The starting design is an antibody Fv that sits against a helical surface of a DUF2753 domain-containing protein from Alteromonadaceae.

Target: MRSSLLCPVYRKWLQLHPEQARFERQKLKLEALQLRRDGELSRARKLYTQVWEIAQSILFALRRPDSASQIYHQDLVSFVAAAMAVSDCSKAQPEFSKDVLNDTQQQLTALMPLYASEPQLLSTIHQLKEWLRHDDVMQFSTHLH

Starting design: VH: QVQLQESGPGLVKPSETLSLTCTVSGFSVENALLHWVRQAPGKGLEWLGVIFGNGQTSYNTPFTSRLTISVDTSKNQFSLKLSSVTAADTAVYYCARLSSVSPNHWGQGTLVTVSS VL: EIVLTQSPDFQSVTPKEKVTITCRASQSVRDKLHWYQQKPDQSPKLLIKHADELESGIPSRFSGSGSGTDFTLTINSLEAEDAATYYCQQDHIVLYTFGQGTKLEIK

Predicted starting complex, target first:
Amino acid sequence: MRSSLLCPVYRKWLQLHPEQARFERQKLKLEALQLRRDGELSRARKLYTQVWEIAQSILFALRRPDSASQIYHQDLVSFVAAAMAVSDCSKAQPEFSKDVLNDTQQQLTALMPLYASEPQLLSTIHQLKEWLRHDDVMQFSTHLH
Amino acid sequence: QVQLQESGPGLVKPSETLSLTCTVSGFSVENALLHWVRQAPGKGLEWLGVIFGNGQTSYNTPFTSRLTISVDTSKNQFSLKLSSVTAADTAVYYCARLSSVSPNHWGQGTLVTVSS
Amino acid sequence: EIVLTQSPDFQSVTPKEKVTITCRASQSVRDKLHWYQQKPDQSPKLLIKHADELESGIPSRFSGSGSGTDFTLTINSLEAEDAATYYCQQDHIVLYTFGQGTKLEIK
Repeated sequence: MRSSLLCPVYRKWLQLHPEQARFERQKLKLEALQLRRDGELSRARKLYTQVWEIAQSILFALRRPDSASQIYHQDLVSFVAAAMAVSDCSKAQPEFSKDVLNDTQQQLTALMPLYASEPQLLSTIHQLKEWLRHDDVMQFSTHLH
Repeated sequence: QVQLQESGPGLVKPSETLSLTCTVSGFSVENALLHWVRQAPGKGLEWLGVIFGNGQTSYNTPFTSRLTISVDTSKNQFSLKLSSVTAADTAVYYCARLSSVSPNHWGQGTLVTVSS
Repeated sequence: EIVLTQSPDFQSVTPKEKVTITCRASQSVRDKLHWYQQKPDQSPKLLIKHADELESGIPSRFSGSGSGTDFTLTINSLEAEDAATYYCQQDHIVLYTFGQGTKLEIK
């Protein structure tokens, strides 16, 4: 693992290629989960942080009105799930964990105007913001499986 | 303990569809990244594509119009279909679990010959 | 599209010698470069992951180095059992690709 942060050129590329970014998000999530099961929490945290950054890039990709709302629902859930997974692997770094969760809250709030005419997605954002505040990681992880 | 095994016809006629199944034991295909790789006689390894257990796929560019990879989680299997085959598709076909964070596992490979 | 080009294509080598195989990527793959060994009539076997991480169970005479576009596999004192074809493989971004292979034979 050379870096836990994505360079700006790569992040821009991910925004321009959301289907490929979704594949990479899932690939890294699977690898991070394996590391977590193996007890390699530091390595898992670094990969989950990349998953979180990729998920953020997908959410700020150019959006077309004709896109299926289910794919945006999945993208929103994946962003929060990644933040929670980072937090779960960061018990020894509570300030980092807190910063990731707070940044996730702020990003969800910034997204709400983009969904002003889509009440189901706004409801999803409100539920996700409540999960971040309540820190109910076990219930949230079950829904992602 | 982990095992992948390819199965399917060893002979396929030109213009028909090559169909292979990989049977997996020792882990669940549901949460794995599963690959098909082939090797023409005397040639190098050629990556064909990959599937997640949720059905999401990525294919090597030359094969996007002819290749379908699918997964059957109830049977712990994943499959390859390659349509409109020619003699150039004659190869040993491997199924594999390729990972940069855990051990890799390969099937033994199965030779598929495309011939009249 | 990321192309991996290996050098040499073929090499006849004497036991106990040091062998170096190179892999060049057409664009940066960061450290997402891995090395495989394939013996005749066998499936490929992972040797090195992430350019320089030796896989469990692989002899310490194998090592890897490099990042970005230029990578090297080294065998420090070749054994007769190392006669095989070696492939580099990348999984940066989306597509997986293999190099064309380097065949080592014992002299």

Numbering runs sequentially along each chain. VH L33, V50, F52 and S58 together cover target F23, Q26, K27 and L30, while VH V101 and S102 meet target E31, Q34 and L35. VL D91 forms a salt bridge with target K27, and VL I93 and V94 rest on target W13 and Q20, respectively.

All structures and outcomes here are computed predictions, not assay results. Each variant is compared with the parent, the best design so far.

## VH Q56L and S100I

VH Q56 grazes target F23 and Q26, and VH S100 grazes target E31. In what direction, if any, do Q56L and S100I move binding?

Result: Sharply downward, by prediction, so the parent stays. No reliable pose emerges. Hydrophobic side chains may suit these partly polar surroundings poorly.

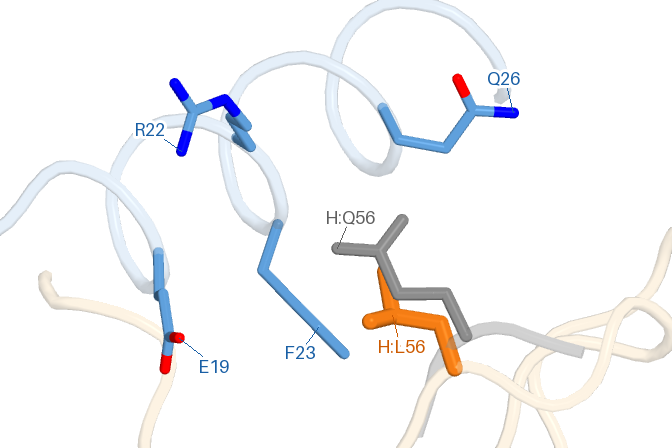
VH Q56L near target E19, R22, F23 and Q26, with the old side chain gray, the new orange and target residues blue. Here and below, any dashes link polar atoms that lie close in one sampled model; the text goes by what most predictions agree on, which may be fewer bonds.

## VH F52S and VL D91S

VH F52 lies against target Q26, K27 and L30. VL D91 pairs with target K27 but sits near the like-charged E31. If the budget covers only improvements, does serine at both positions qualify?

Result: It doesn't; predicted binding is about flat, and the parent stays. VH S52 makes only glancing contact, and VL S91 keeps a backbone hydrogen bond to target K27 without the salt bridge. Relief of charge repulsion may offset the losses.

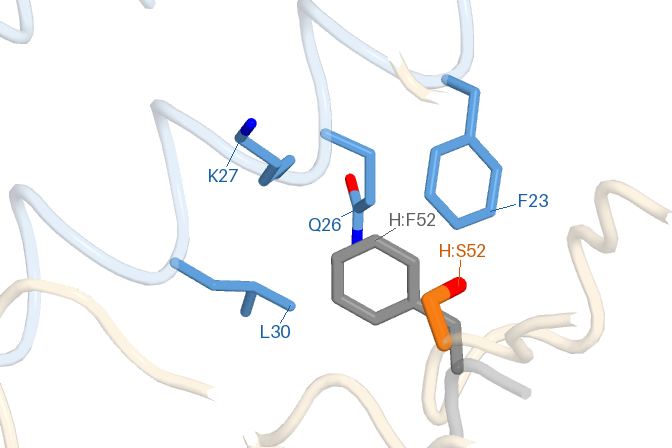
VH F52S beside target F23, Q26, K27 and L30.

## VH L33F and S102G

VH L33 contacts target K27 and L30, and VH S102 contacts target Q34. Does binding rise after L33F and S102G?

Result: No, predicted binding falls, and the parent stays. The pose is uncertain, but the ring may crowd the helix, or glycine may loosen CDR-H3.

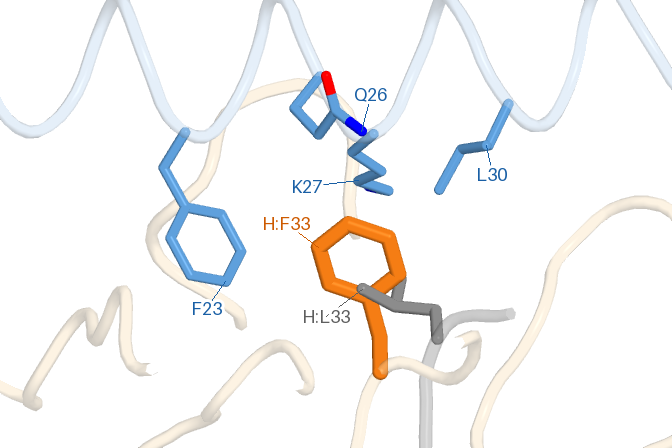
VH L33F beside target F23, Q26, K27 and L30.

## VH R97T and VL I93L

VH R97 brushes target Q34, and VL I93 rests on target W13. Suppose someone swaps in R97T and I93L: is that an upgrade?

Result: No, a predicted downgrade, and neither is kept. With no dependable pose, one can only suggest that target W13 prefers isoleucine's shape, or that the arginine supports its loop.

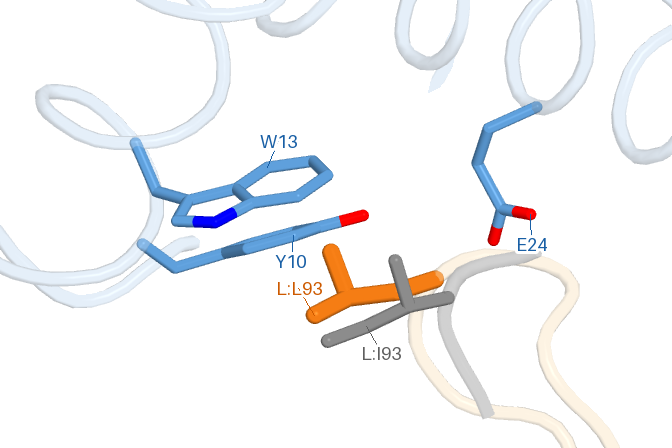
VL I93L near target Y10, W13 and E24.

## VH L33F and VL I93L

VH L33 meets target K27 and L30, while VL I93 meets target W13. Does combining L33F with I93L leave binding unchanged?

Result: No, modelled binding drops steeply, and the parent stays. The new contacts are unresolved. Each substitution has now appeared in two losing variants, which suggests shape matters at these sites, though neither is tested alone.

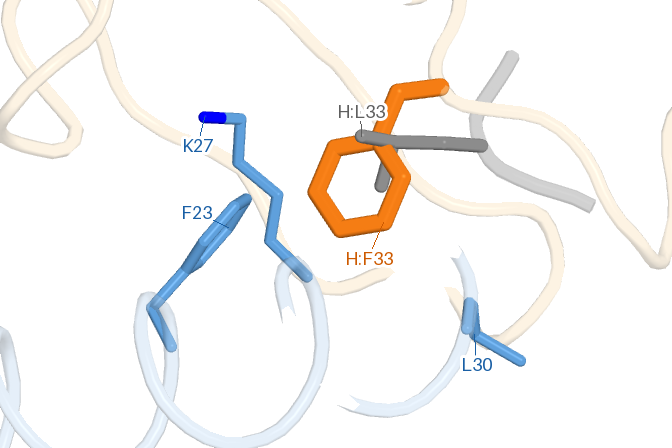
VH L33F beside target F23, K27 and L30.

## VH V101E and VL V94L

VH V101 sits against target E31 and L35, and VL V94 against target Q20. Do V101E and V94L damage binding?

Result: They do; predicted binding suffers badly, and both are dropped. The complex cannot be placed reliably, but a glutamate beside target E31 would plausibly trade hydrophobic contact for repulsion.

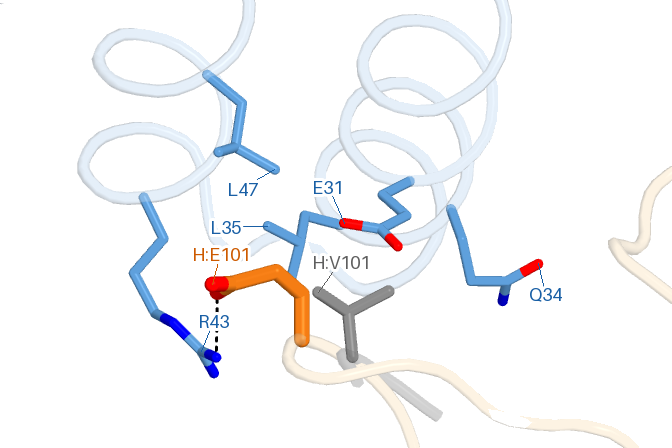
VH V101E near target E31, Q34, L35, R43 and L47.

## VH S58I and VL K32D

VH S58 lies on target F23, and VL K32 just reaches target L28. Which way, if any, do S58I and K32D move binding?

Result: Far downward in the prediction, so the parent stays. There is no trustworthy pose to show whether isoleucine's bulk or the charge reversal is responsible.

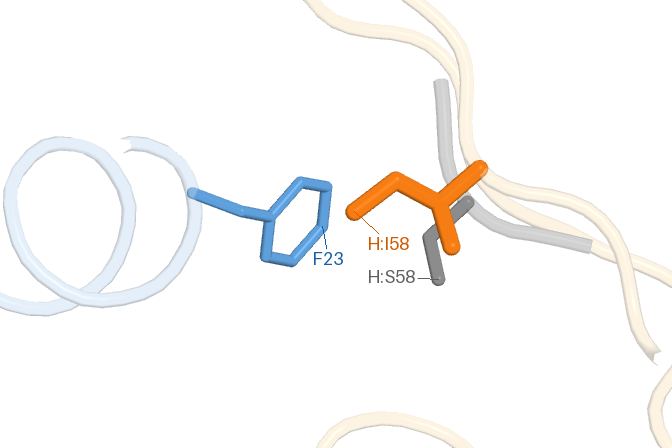
VH S58I near target F23, with the variant laid onto the parent's pose.

## VL I93R and Y96I

VL I93 contacts target W13, and VL Y96 skims target K27. On a budget reserved for better binding, do I93R and Y96I qualify?

Result: They don't; computed binding goes far down, and the parent stays. Although the pose is uncertain, arginine may be a poor replacement for a compact hydrophobic group against target W13.

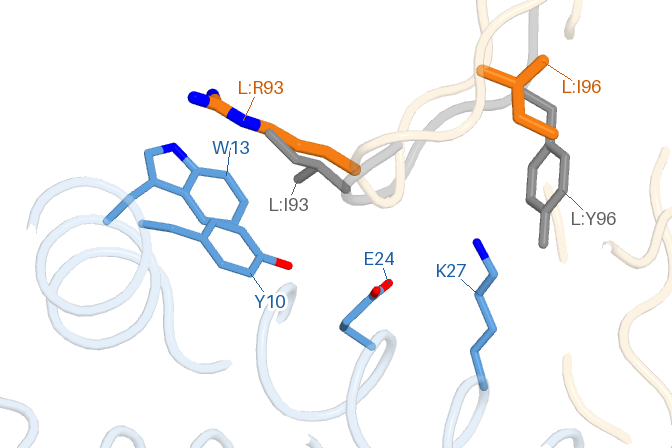
VL I93R and Y96I near target Y10, W13, E24 and K27.

## VH V101S and VL Y96D

VH V101 presses on target E31 and L35, while VL Y96 lightly contacts target K27. Does binding rise after V101S and Y96D?

Result: No, it is predicted to fall a long way, and neither is kept. No clear pose results. Serine probably gives up hydrophobic contact with target L35, though the aspartate may also contribute.

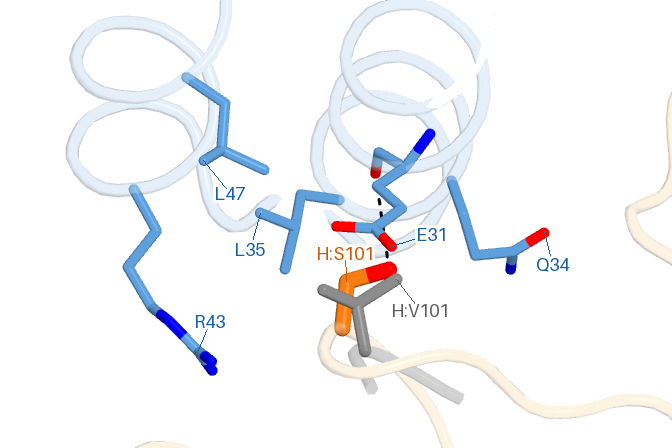
VH V101S near target E31, Q34, L35, R43 and L47.

## VH F52D and S100N

VH F52 covers target Q26, K27 and L30, and VH S100 brushes target E31. Would swapping in F52D and S100N be an upgrade?

Result: No, more of a wash by prediction, and the parent stays. VH D52 only grazes target Q26, but VH N100 hydrogen-bonds to target E31, perhaps compensating. Target F23 loses contact with VH S58 and gains it with VH L33.

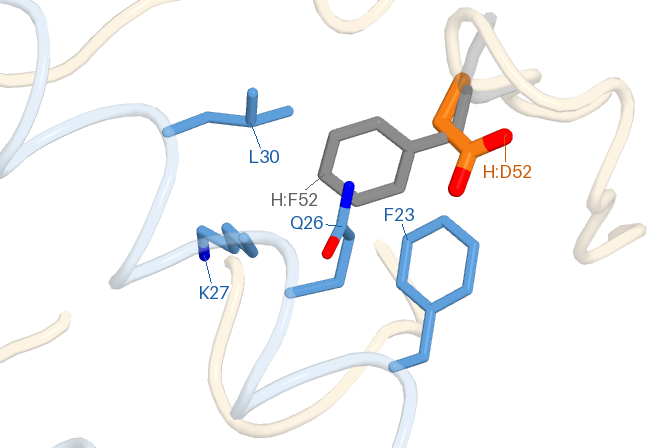
VH F52D beside target F23, Q26, K27 and L30.

## VH E30R and F52I

VH E30 has no consistent target contact, whereas VH F52 spans target Q26, K27 and L30. Do E30R and F52I leave binding unchanged?

Result: No, predicted binding goes up, and this variant becomes the parent. VH I52 settles against target F23 and Q26, while VH R30 finds no steady partner. These contacts do not explain the gain or assign it to either substitution.

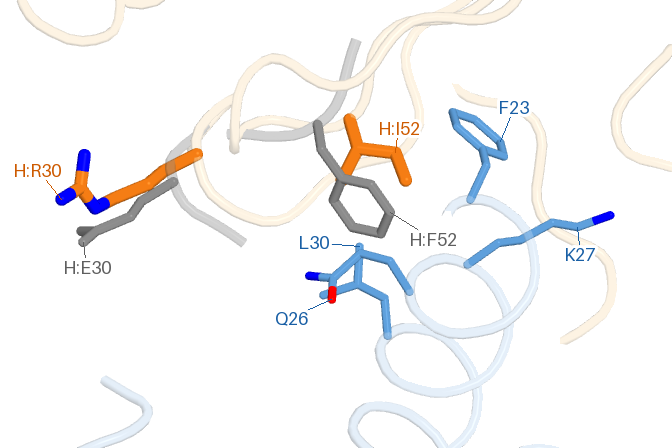
VH F52I and E30R, shown with target F23, Q26, K27 and L30.

## VH L34N and S58V

VH L34 makes no lasting contact with the target, and VH S58 rests on target F23. Do L34N and S58V damage binding?

Result: They don't; modelled binding is roughly stable, and the parent stays. VH N34 also lacks a partner, and VH V58 keeps the contact with target F23, so there seems to be room for valine.

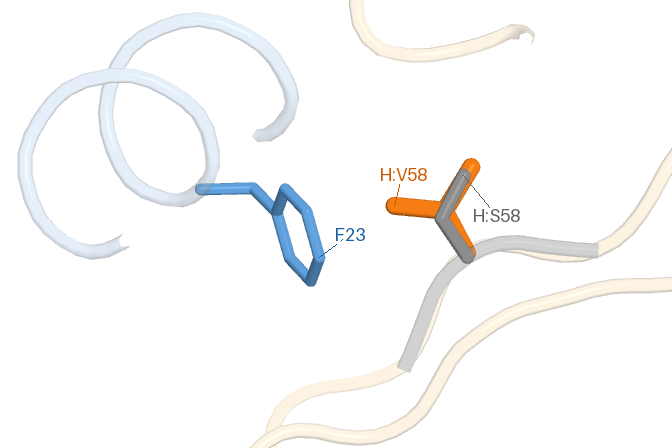
VH S58V beside target F23.

## VH I52F and VL L95P

VH I52 contacts target F23 and Q26, while VL L95 has no regular target partner. In what direction, if any, do I52F and L95P move binding?

Result: Strongly upward, by prediction, and both carry forward into the new parent. The restored VH F52 spans target F23, Q26, K27 and L30. New hydrogen bonds join VL R30 to target Y10 and, through backbone, VL V94 to target Q20 and VH S100 to target E31.

VL D91 loses both its backbone bond to target K27 and its closeness to target E31, and VH Q56 no longer leans on target F23. VL P95 makes no steady contact itself but may stiffen CDR-L3 in a useful shape. Its share of the gain cannot be isolated.

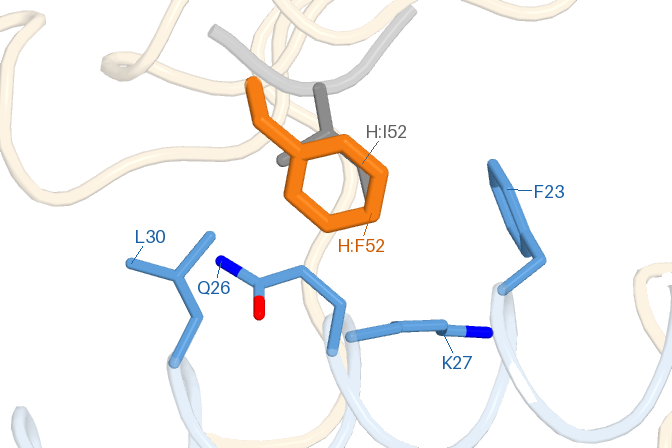
VH I52F beside target F23, Q26, K27 and L30.

## VH S100Y and VL Y96D

VH S100 now hydrogen-bonds to target E31, and VL Y96 lies on target F23 and hydrogen-bonds to target K27. If only gains earn a place in the budget, do S100Y and Y96D qualify?

Result: They don't; expected binding is about level, and the parent stays. VH Y100 merely grazes target E31, and VL D96 has no steady contact. Gains elsewhere may compensate: VH V101 reaches target L47, VH R97 hydrogen-bonds to target Q34, and VL D91 regains its backbone bond to target K27.

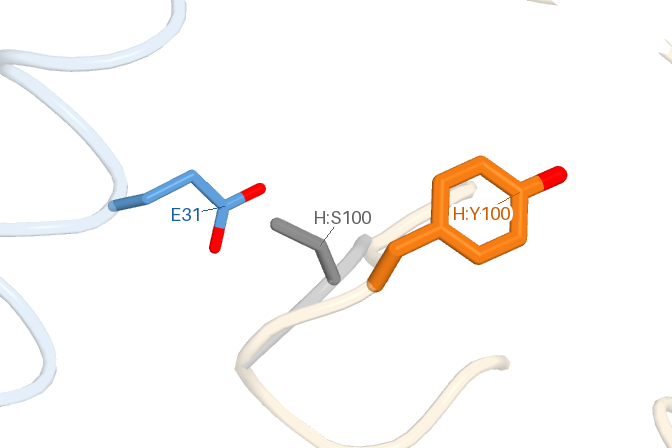
VH S100Y beside target E31.

## VH A32V and VL R30E

VH A32 skims target L30, and VL R30 lies against target Y10 and hydrogen-bonds to it. Does binding rise after these become valine and glutamate, respectively?

Result: No, predicted binding falls sharply, and the parent stays. The pose is unreliable, but the shorter, oppositely charged glutamate may lose target Y10, or valine may distort CDR-H1.

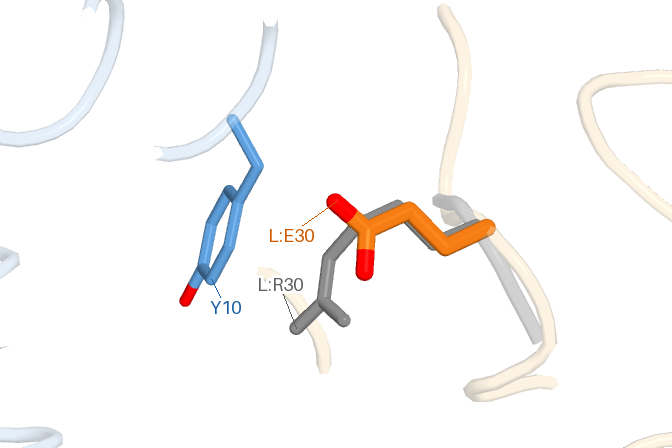
VL R30E near target Y10, with the variant laid onto the parent's pose.

## What the target wants

The best design carries VH E30R and VL L95P, and is predicted to bind far better than the start, with a confidently modelled interface.

Final design: VH: QVQLQESGPGLVKPSETLSLTCTVSGFSVRNALLHWVRQAPGKGLEWLGVIFGNGQTSYNTPFTSRLTISVDTSKNQFSLKLSSVTAADTAVYYCARLSSVSPNHWGQGTLVTVSS VL: EIVLTQSPDFQSVTPKEKVTITCRASQSVRDKLHWYQQKPDQSPKLLIKHADELESGIPSRFSGSGSGTDFTLTINSLEAEDAATYYCQQDHIVPYTFGQGTKLEIK

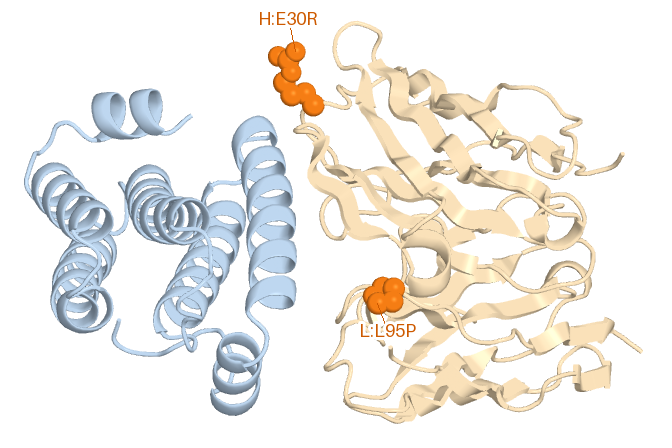
The final complex, with the target pale blue, the binder pale orange and side chains that differ from the start as orange spheres.

Because substitutions come in pairs, preferences at single positions are inferences. The predictions favor aliphatic contacts: leucine at VH 33 against target K27, valine at VH 101 against target E31 and L35, and isoleucine at VL 93 against target W13 and Q20. They also favor arginine at VL 30 for target Y10, and proline at VL 95 together with phenylalanine at VH 52 over target F23, Q26, K27 and L30.

Polar contacts complete the interface, joining VH N31 to target R37, VH S100 to target E31, and VL D91 and Y96 to target K27. VH 52 and 100 and VL 91 and 96 each tolerate change in some pairing, and VH 58 accepts serine or valine against target F23.

The predictions argue against an aromatic ring at VH 33, a polar or acidic side chain at VH 101, replacing VL I93 even with leucine, and acidic residues at VL 30 or 32.